# Mutating a minibinder against a YbjN domain-containing protein

The target, a YbjN domain-containing protein from Desulfovibrionaceae: MTIEQIFQLLQAEGYLPRLDDDGDIVFKAQGRHVFASAQEDDPDFMRFFLDLYIDAGETSKAALLQAANHAQRKLKCVKSMLLRSDEDGFLIRLSVELFTDMATLSRCATRCIDILCTATHSVQKSITNDEQD

The starting binder, 92 residues long: SNRAEAERMAREILAEIAELAASPDITELSVLYELQDRIDNLGDISPELADELDAELEALVKANARKIRAAVIEAMREQGLDPSKVDEVLVN

A model of the two together, with the target as the first chain:
Amino acid sequence: MTIEQIFQLLQAEGYLPRLDDDGDIVFKAQGRHVFASAQEDDPDFMRFFLDLYIDAGETSKAALLQAANHAQRKLKCVKSMLLRSDEDGFLIRLSVELFTDMATLSRCATRCIDILCTATHSVQKSITNDEQD
Amino acid sequence: SNRAEAERMAREILAEIAELAASPDITELSVLYELQDRIDNLGDISPELADELDAELEALVKANARKIRAAVIEAMREQGLDPSKVDEVLVN
């Protein structure tokens, strides 16, 4: 599948996708900017993803990784990656990655997006609830 | 004040969303993208109001998905793509 096919599918599913400067799809869902990408060298693969920046004052690295692991345990197809960790904060990517075709993606795209958004809310809620005075 | 301006912008955007919700011709995607741009501009002043309007626009687009699907199929024909593959994919 191509970026163009995925873009049109997202329009048909009730989203308003745009192409960013890198050629990835970006759209709004449930108060988030969600990205979709495909790979030219693997036409069966696509992913939905988003990045969270979390300030170091809001959580510890251990608490963040525990929250991400909890979301992955509770939800299908969720992958998390800590992309950056420094004294200022953390950049974590949450994704739902698929080997799929247009027929399958048409049936499950909204569900994948819902899973990604649910995982994101779960991580943010877990961090907020774990704050100590 | 920026707060009063943001509230005025939000009322104007919400009024247009309400007009579109009442319209039988919500098939022109450019109008929806223009509303999204206006909400994004509002977000520079008031992220909270923009988030509320994003939710309203999302609900409008979802409620009209059949009309939007038809417009996507027509756009594929204009590009020389085979819309029967989209219909097969989206029938279920």
């Amino acid at each position: 599948m191509t970026i163009e096919q995925i873009f049109q599918l997202l329009q048909a599913e009730g989203y308003l996708p745009r192409l960013d400067d890198d050629g990835d799809i970006v759209f709004k869902a449930q108060g988030r900017h969600v990205f979709a990408s495909a790979q030219e060298d693997d036409p069966d693969f696509m992913r939905f993803f988003l990045d969270l920046y979390i300030d170091a004052g809001e959580t510890s690295k251990a608490a963040l990784l525990q929250a991400a692991n909890h979301a992955q345990r509770k939800l299908k197809c969720v992958k998390s990656m800590l992309l950056r960790s420094d004294e200022d904060g953390f950049l974590i990517r949450l994704s739902v990655e698929l080997f799929t075709d247009m027929a399958t993606l048409s049936r499950c795209a909204t569900r994948c997006i819902d899973i990604l958004c649910t995982a994101t809310h779960s991580v943010q809620k877990s961090i907020t609830n774990d704050e100590q005075d | 004040s920026n707060r009063a301006e943001a509230e005025r912008m939000a009322r104007e955007i919400l009024a247009e969303i309400a007009e579109l919700a009442a319209s039988p011709d919500i098939t022109e995607l450019s109008v929806l993208y223009e509303l999204q741009d206006r909400i994004d501009n509002l977000g520079d002043i008031s992220p909270e109001l923009a988030d509320e309007l994003d939710a309203e626009l999302e609900a409008l687009v979802k409620a009209n998905a059949r009309k939007i699907r038809a417009a996507v199929i027509e756009a594929m024909r204009e590009q020389g793509l085979d819309p029967s593959k989209v219909d097969e994919v989206l029938v279920n």

The site spans the target's first helix, the loop from Gly14 to Pro17, and the strand residues Arg18 and Lys28. The binder's second and third helices lie across it, with Leu32, Tyr33, Leu57 and Val61 around target Leu16, and aspartates facing the two basic residues. All structures and changes in binding here come from computation, not experiment.

Design 1. Tyr33Leu, Lys62Phe and Arg69Ala are predicted to bind much worse than the start. No reliable pose emerges. On helix 2, Tyr33 had hydrogen-bonded to target Gln11 and the Pro17 backbone; on helix 3, Lys62 had bonded to target Tyr15 and the Glu13 backbone. Neither replacement side chain can make such bonds.

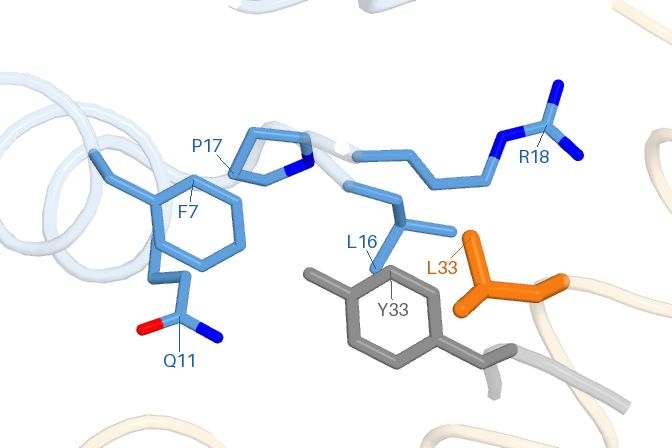
Tyr33Leu near target Gln11, Leu16, Pro17 and Arg18, with the old side chain gray, the new one orange and target residues blue. These views use one predicted model apiece and draw its polar contacts as dashes; the text counts only contacts that most of the models share.

Design 2. With Ile39Phe, Asp40Met, Arg69Ile and Gln79Glu, predicted binding is worse. The pose shifts and Ile69 packs on target Gln11 and Ala12, but neutral Met40, on helix 2, gives up the salt bridge to target Lys28. That loss may outweigh the new packing.

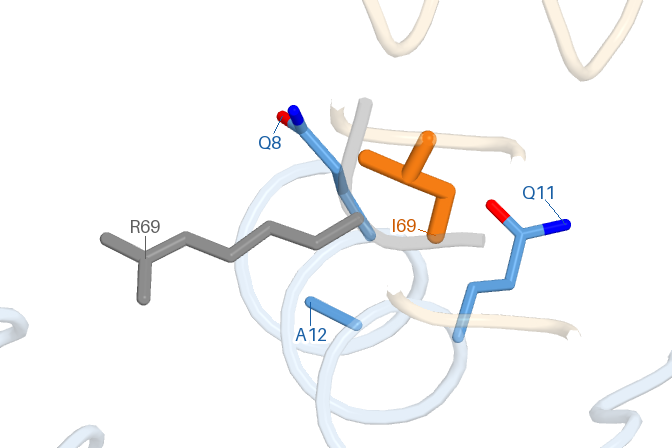
Arg69Ile near target Gln8, Gln11 and Ala12.

Design 3. Asp44Glu leaves predicted binding about the same. This loop position makes no steady contact with the target as either acid.

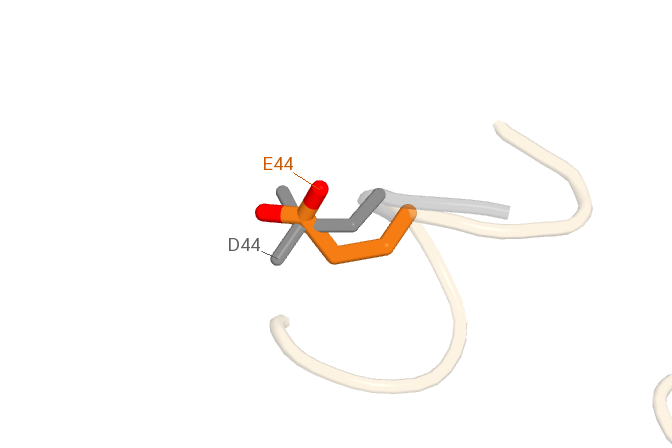
Asp44Glu, with no target residue close enough to draw.

Design 4. Leu29Ile, Glu58Lys and Leu90Trp are predicted to bind better, making this the best design so far. In a shifted pose, position 58 on helix 3 trades a hydrogen bond to the target's Gln30 backbone for one to its Glu13 backbone, and packs on Gly14 and Tyr15. Trp90, on helix 4, reaches target Met102 and Ala103, while Ile29 loses touch. Either new patch could contribute.

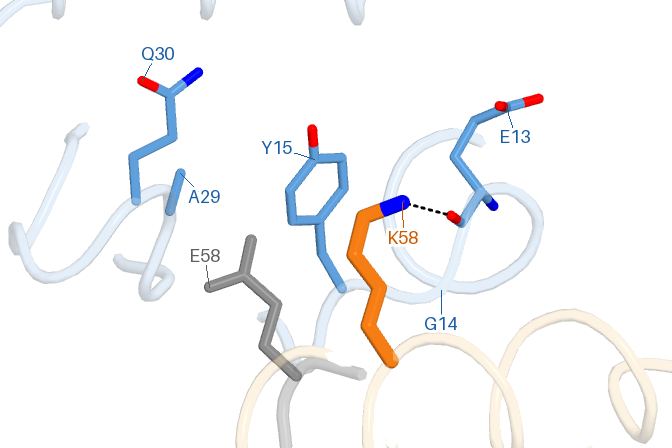
Glu58Lys near target Glu13, Gly14, Tyr15 and Gln30.

Design 5. Tyr33Ser alone is predicted to bind much worse. Tyrosine lay against target Leu16 and Arg18 and bonded to the Pro17 backbone, whereas serine only grazes Leu16. The pose moves, and the salt bridges of binder Asp37 and Asp54 break, suggesting that the large ring holds its surroundings in place.

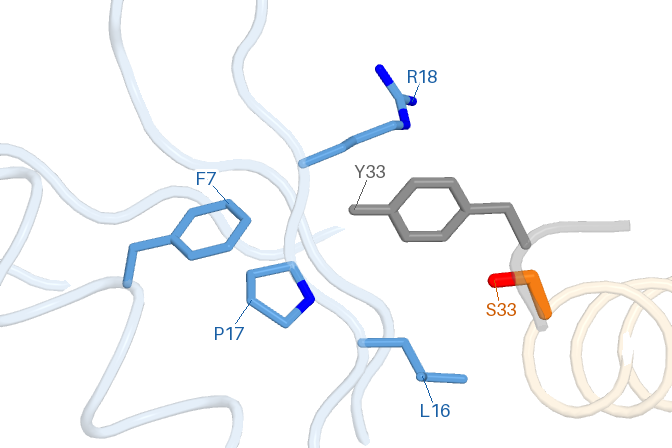
Tyr33Ser near target Leu16, Pro17 and Arg18.

Design 6. Ile29Gln is predicted to bind better and is carried forward. Where isoleucine made no steady contact, this helix 2 glutamine brushes target Gln11 and Leu16. As the pose shifts, binder Tyr33 regains packing on target Pro17 but loses a backbone hydrogen bond to Arg18. A polar residue may suit this rim, though the contacts do not clearly explain the gain.

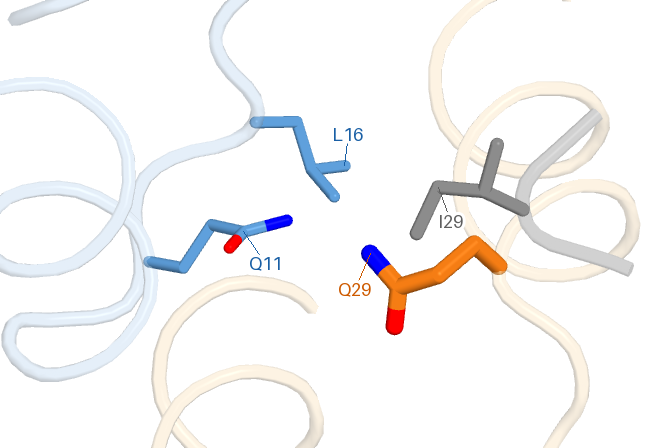
Ile29Gln near target Gln11 and Leu16.

Design 7. Combining Asp40Glu, Leu57Ile, Lys58Gln and Lys62Gln makes predicted binding much worse than in design 6. Glu40 keeps its charge yet loses the salt bridge to target Lys28, so length seems to matter too. Ile57 makes only slight contact with target Leu16, and Gln58 drops the bond to the target's Glu13 backbone.

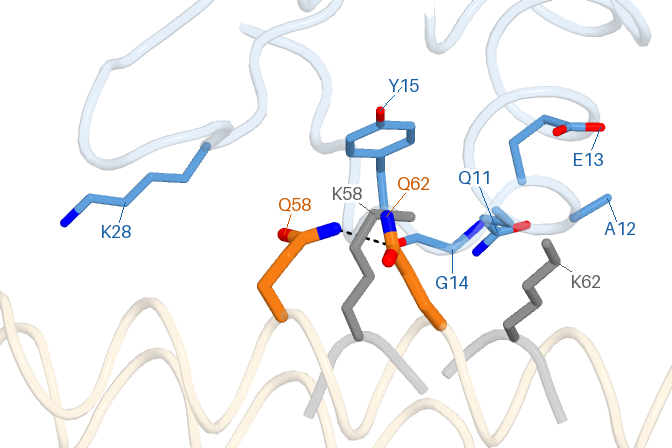
Lys58Gln and Lys62Gln near target Glu13, Gly14 and Tyr15.

Design 8. Gln36Lys is predicted to bind much worse. This helix 2 position still packs on target Leu16, but now puts a positive charge beside target Lys28. Repulsion is the likely cause, and binder Leu32 also loses its packing on Leu16.

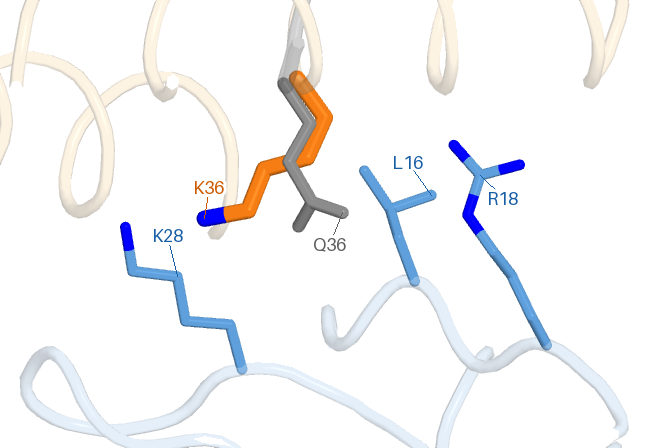
Gln36Lys near target Leu16, Arg18 and Lys28.

Design 9. Gln29Phe, Lys58Phe, Lys62Leu and Asp87Glu give much worse predicted binding. Phe29 packs on target Gln11, and Phe58 and Leu62 cover the target's Glu13 to Tyr15 stretch, but the hydrogen bond from position 58 is gone. Nonpolar bulk may be a poor substitute for lysines beside an acid and exposed backbone carbonyls.

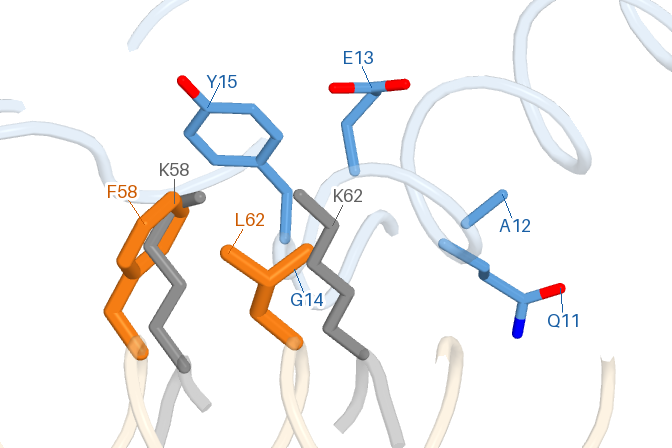
Lys58Phe and Lys62Leu near target Glu13, Gly14 and Tyr15.

Design 10. Val91Ile makes no appreciable difference to predicted binding and is not kept. Near the end of helix 4, valine packed on target Gln5, while isoleucine just grazes Gln8. The extra carbon finds little to do in this pose.

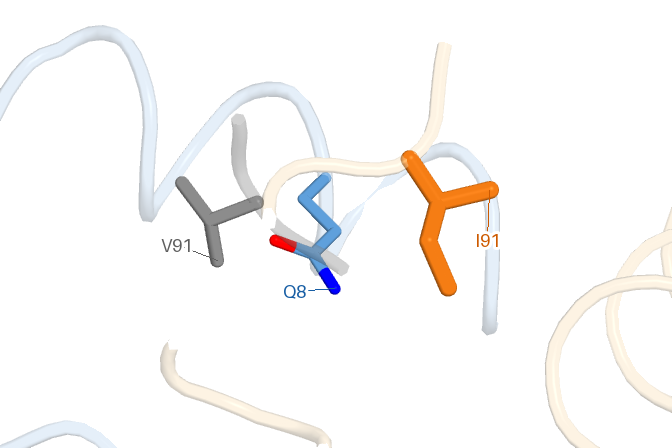
Val91Ile near target Gln8, with the old binder laid onto the new pose.

Design 11. Tyr33Gln, Lys58Leu, Val61Leu and Lys62Phe are predicted to bind much worse. The complex has no dependable arrangement. Losing the ring that covered target Leu16 to Arg18 could be enough, judging from design 5, but three helix 3 residues facing the target's Glu13 to Leu16 stretch change as well.

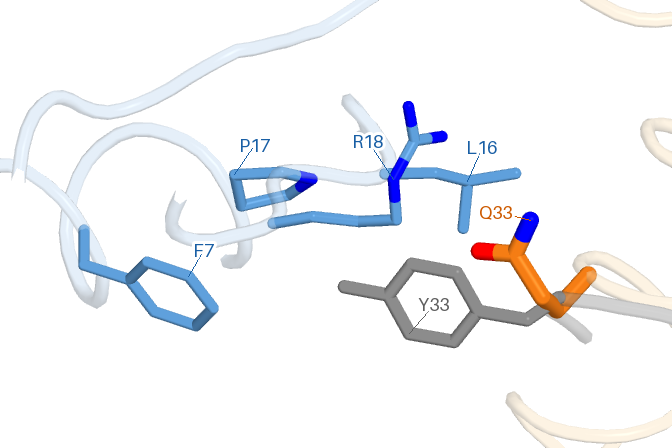
Tyr33Gln near target Leu16, Pro17 and Arg18.

Design 12. For Gln29Lys, Leu32Ile and Val91Pro, the prediction is much worse binding. Ile32 still packs on target Leu16, but Pro91 leaves target Gln5 and binder Tyr33 slips off target Pro17. Proline lacks a backbone NH and may disturb the end of helix 4, although these modest contact changes single out no cause.

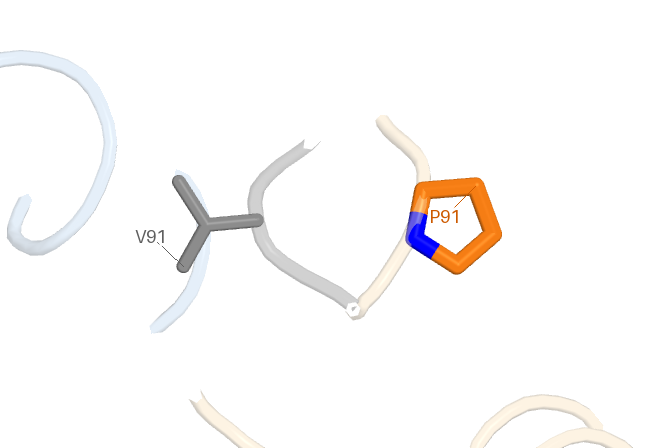
Val91Pro, with the old binder laid onto the new pose and no target residue close enough to draw.

Design 13. Asp37Asn, Leu57Phe, Asp87Ser and Trp90Tyr are predicted to bind much worse. Asn37, on helix 2, has aspartate's shape without its charge, and the salt bridge to target Arg18 disappears. Binder Asp54 loses target Lys28 too, and Tyr90 only skims target Gln8, where tryptophan had packed in design 6. The lost charge pairs are plausible causes.

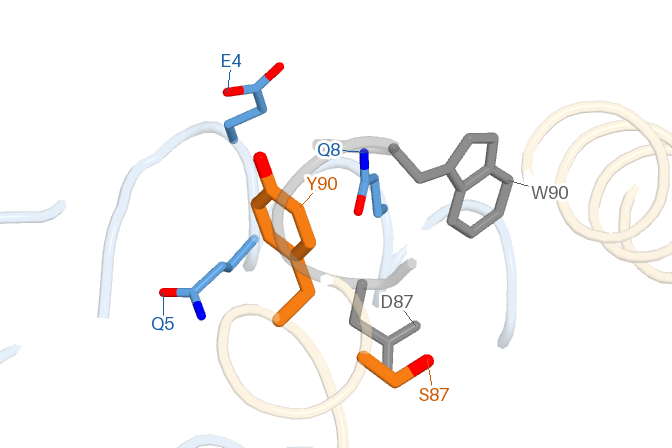
Trp90Tyr and Asp87Ser near target Glu4, Gln5 and Gln8, with the old binder laid onto the new pose.

Design 14. Predicted binding is much worse with Asp40Gln, Asp54Glu, Leu57Lys and Val91Ala. Target Lys28 loses both acidic partners: Gln40 offers only a hydrogen bond, and the longer Glu54, on helix 3, makes no steady contact. Charged Lys57 hardly reaches target Leu16, and binder Asp37 parts from target Arg18, so the damage is probably shared.

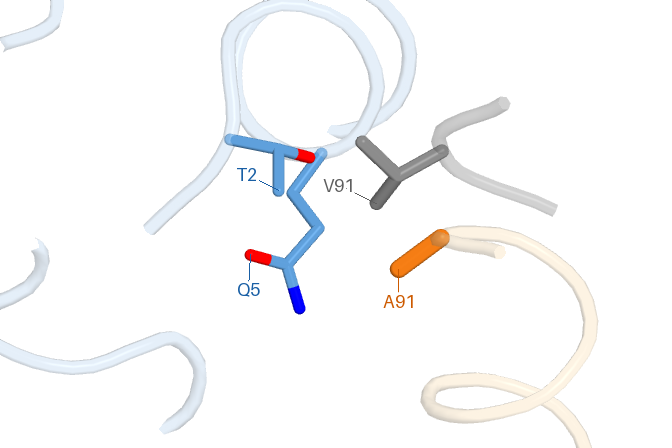
Val91Ala near target Thr2 and Gln5, with the old binder laid onto the new pose.

Design 15. Tyr33Glu, Gln36Leu, Lys62Gln and Asp87Ser are predicted to bind much worse. The binder cannot be placed with confidence. Glutamate might seem a good partner for target Arg18, but it lacks the broad ring that rested on Leu16 and Pro17; its effect is not separable from the other mutations.

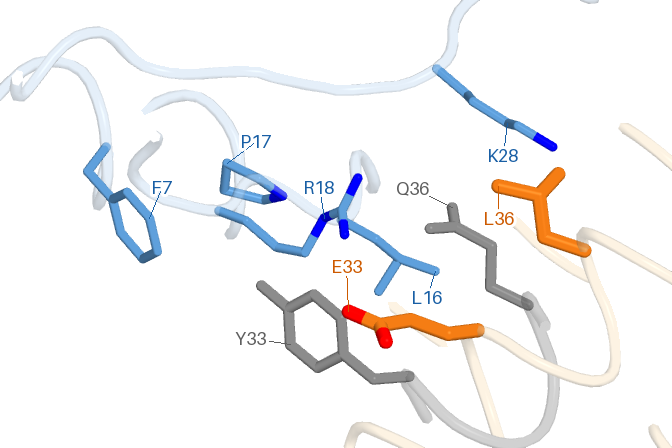
Tyr33Glu and Gln36Leu near target Leu16, Pro17, Arg18 and Lys28.

Design 16. Lys58Glu, Gln79Ala, Trp90Leu and Val91Ile are predicted to bind better, replacing design 6 as the best design so far. Positions 58 and 90 return to their starting residues, with Glu58 bonding to the target's Gln30 backbone and Leu90 packing on target Ala12. Ile91 now nestles against target Gln5, Gln8, Leu9 and Met102, while Ala79 stays out of contact. Since Val91Ile alone changed little, the smaller neighbor at 90 may be what lets it settle in.

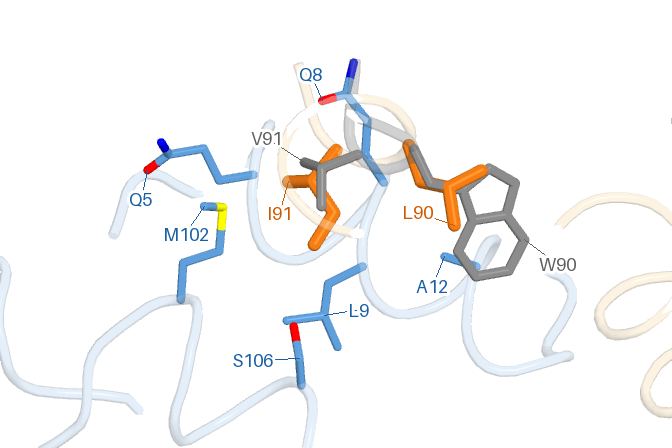
Val91Ile and Trp90Leu near target Gln5, Gln8, Leu9, Ala12 and Met102.

Design 17. Against design 16, Leu32Asn, Asp54Ser, Ala65Val and Glu88Ser are predicted to bind much worse. Polar Asn32 sits on nonpolar target Leu16, and Ser54 reduces a salt bridge with target Lys28 to a hydrogen bond. Val65 packs on target Ala12, but its bulk may displace helix 3: binder Lys62 loses its bond to target Thr110, and binder Arg69 its salt bridge to target Glu13.

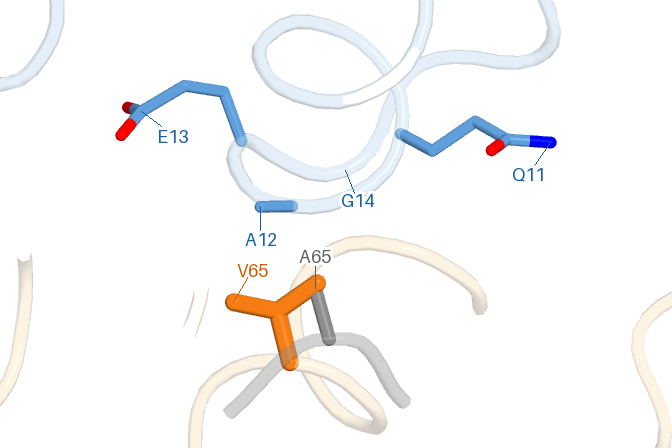
Ala65Val near target Gln11, Ala12, Glu13 and Gly14.

Design 18. Glu58Ser, Val61Ile, Val72Lys and Leu90Phe yield much worse predicted binding. Ile61 keeps valine's contacts, but short Ser58 no longer reaches the target's Gln30 backbone, and Phe90 leaves target Ala12. The pose shifts and binder Lys62 loses its bonds to target Glu13 and Tyr15, so weakened hydrogen bonding may be responsible.

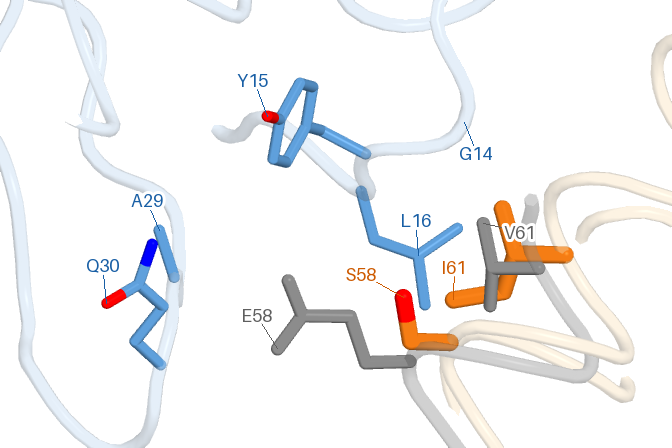
Val61Ile and Glu58Ser near target Gly14, Tyr15, Leu16 and Gln30.

Design 16 is the best overall, with a confidently modelled interface, and is predicted to bind much better than the start. Its net mutations are Leu29Gln, Gln79Ala and Val91Ile.

Its sequence: SNRAEAERMAREILAEIAELAASPDITEQSVLYELQDRIDNLGDISPELADELDAELEALVKANARKIRAAVIEAMREAGLDPSKVDEVLIN

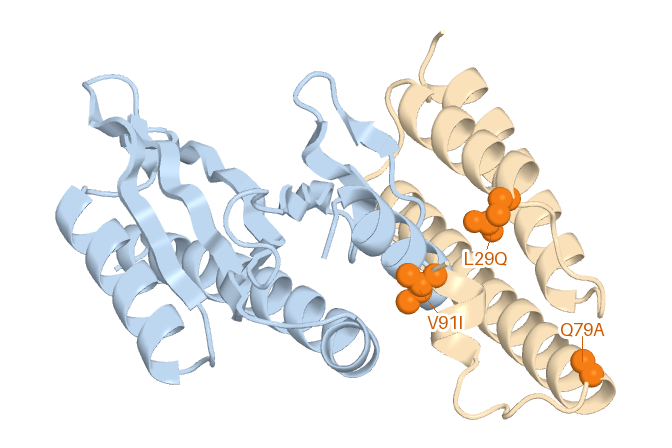
The final complex, with the target pale blue, the binder pale orange and side chains that differ from the start as orange spheres.

For this target, the predictions favor tyrosine at binder position 33, covering target Leu16 to Arg18 and hydrogen-bonding to Gln11 and the Pro17 backbone. They also favor nonpolar Leu32 and Val61 against target Leu16, and glutamine over isoleucine at 29.

The remaining preferences rest on combined mutations and are less certain. Aspartates at 37, 40 and 54 pair with target Arg18 and Lys28. Lys62 and Arg69 engage target Glu13, while position 58 appears to need a long polar side chain that reaches the target's backbone. Leu90 and Ile91 together supply aliphatic packing along the target's first helix and on Met102.

The predictions argue against replacing Tyr33, putting lysine at 36 beside target Lys28, neutralizing or lengthening the interface aspartates, and trading the hydrogen bonds at 58 and 62 for nonpolar bulk.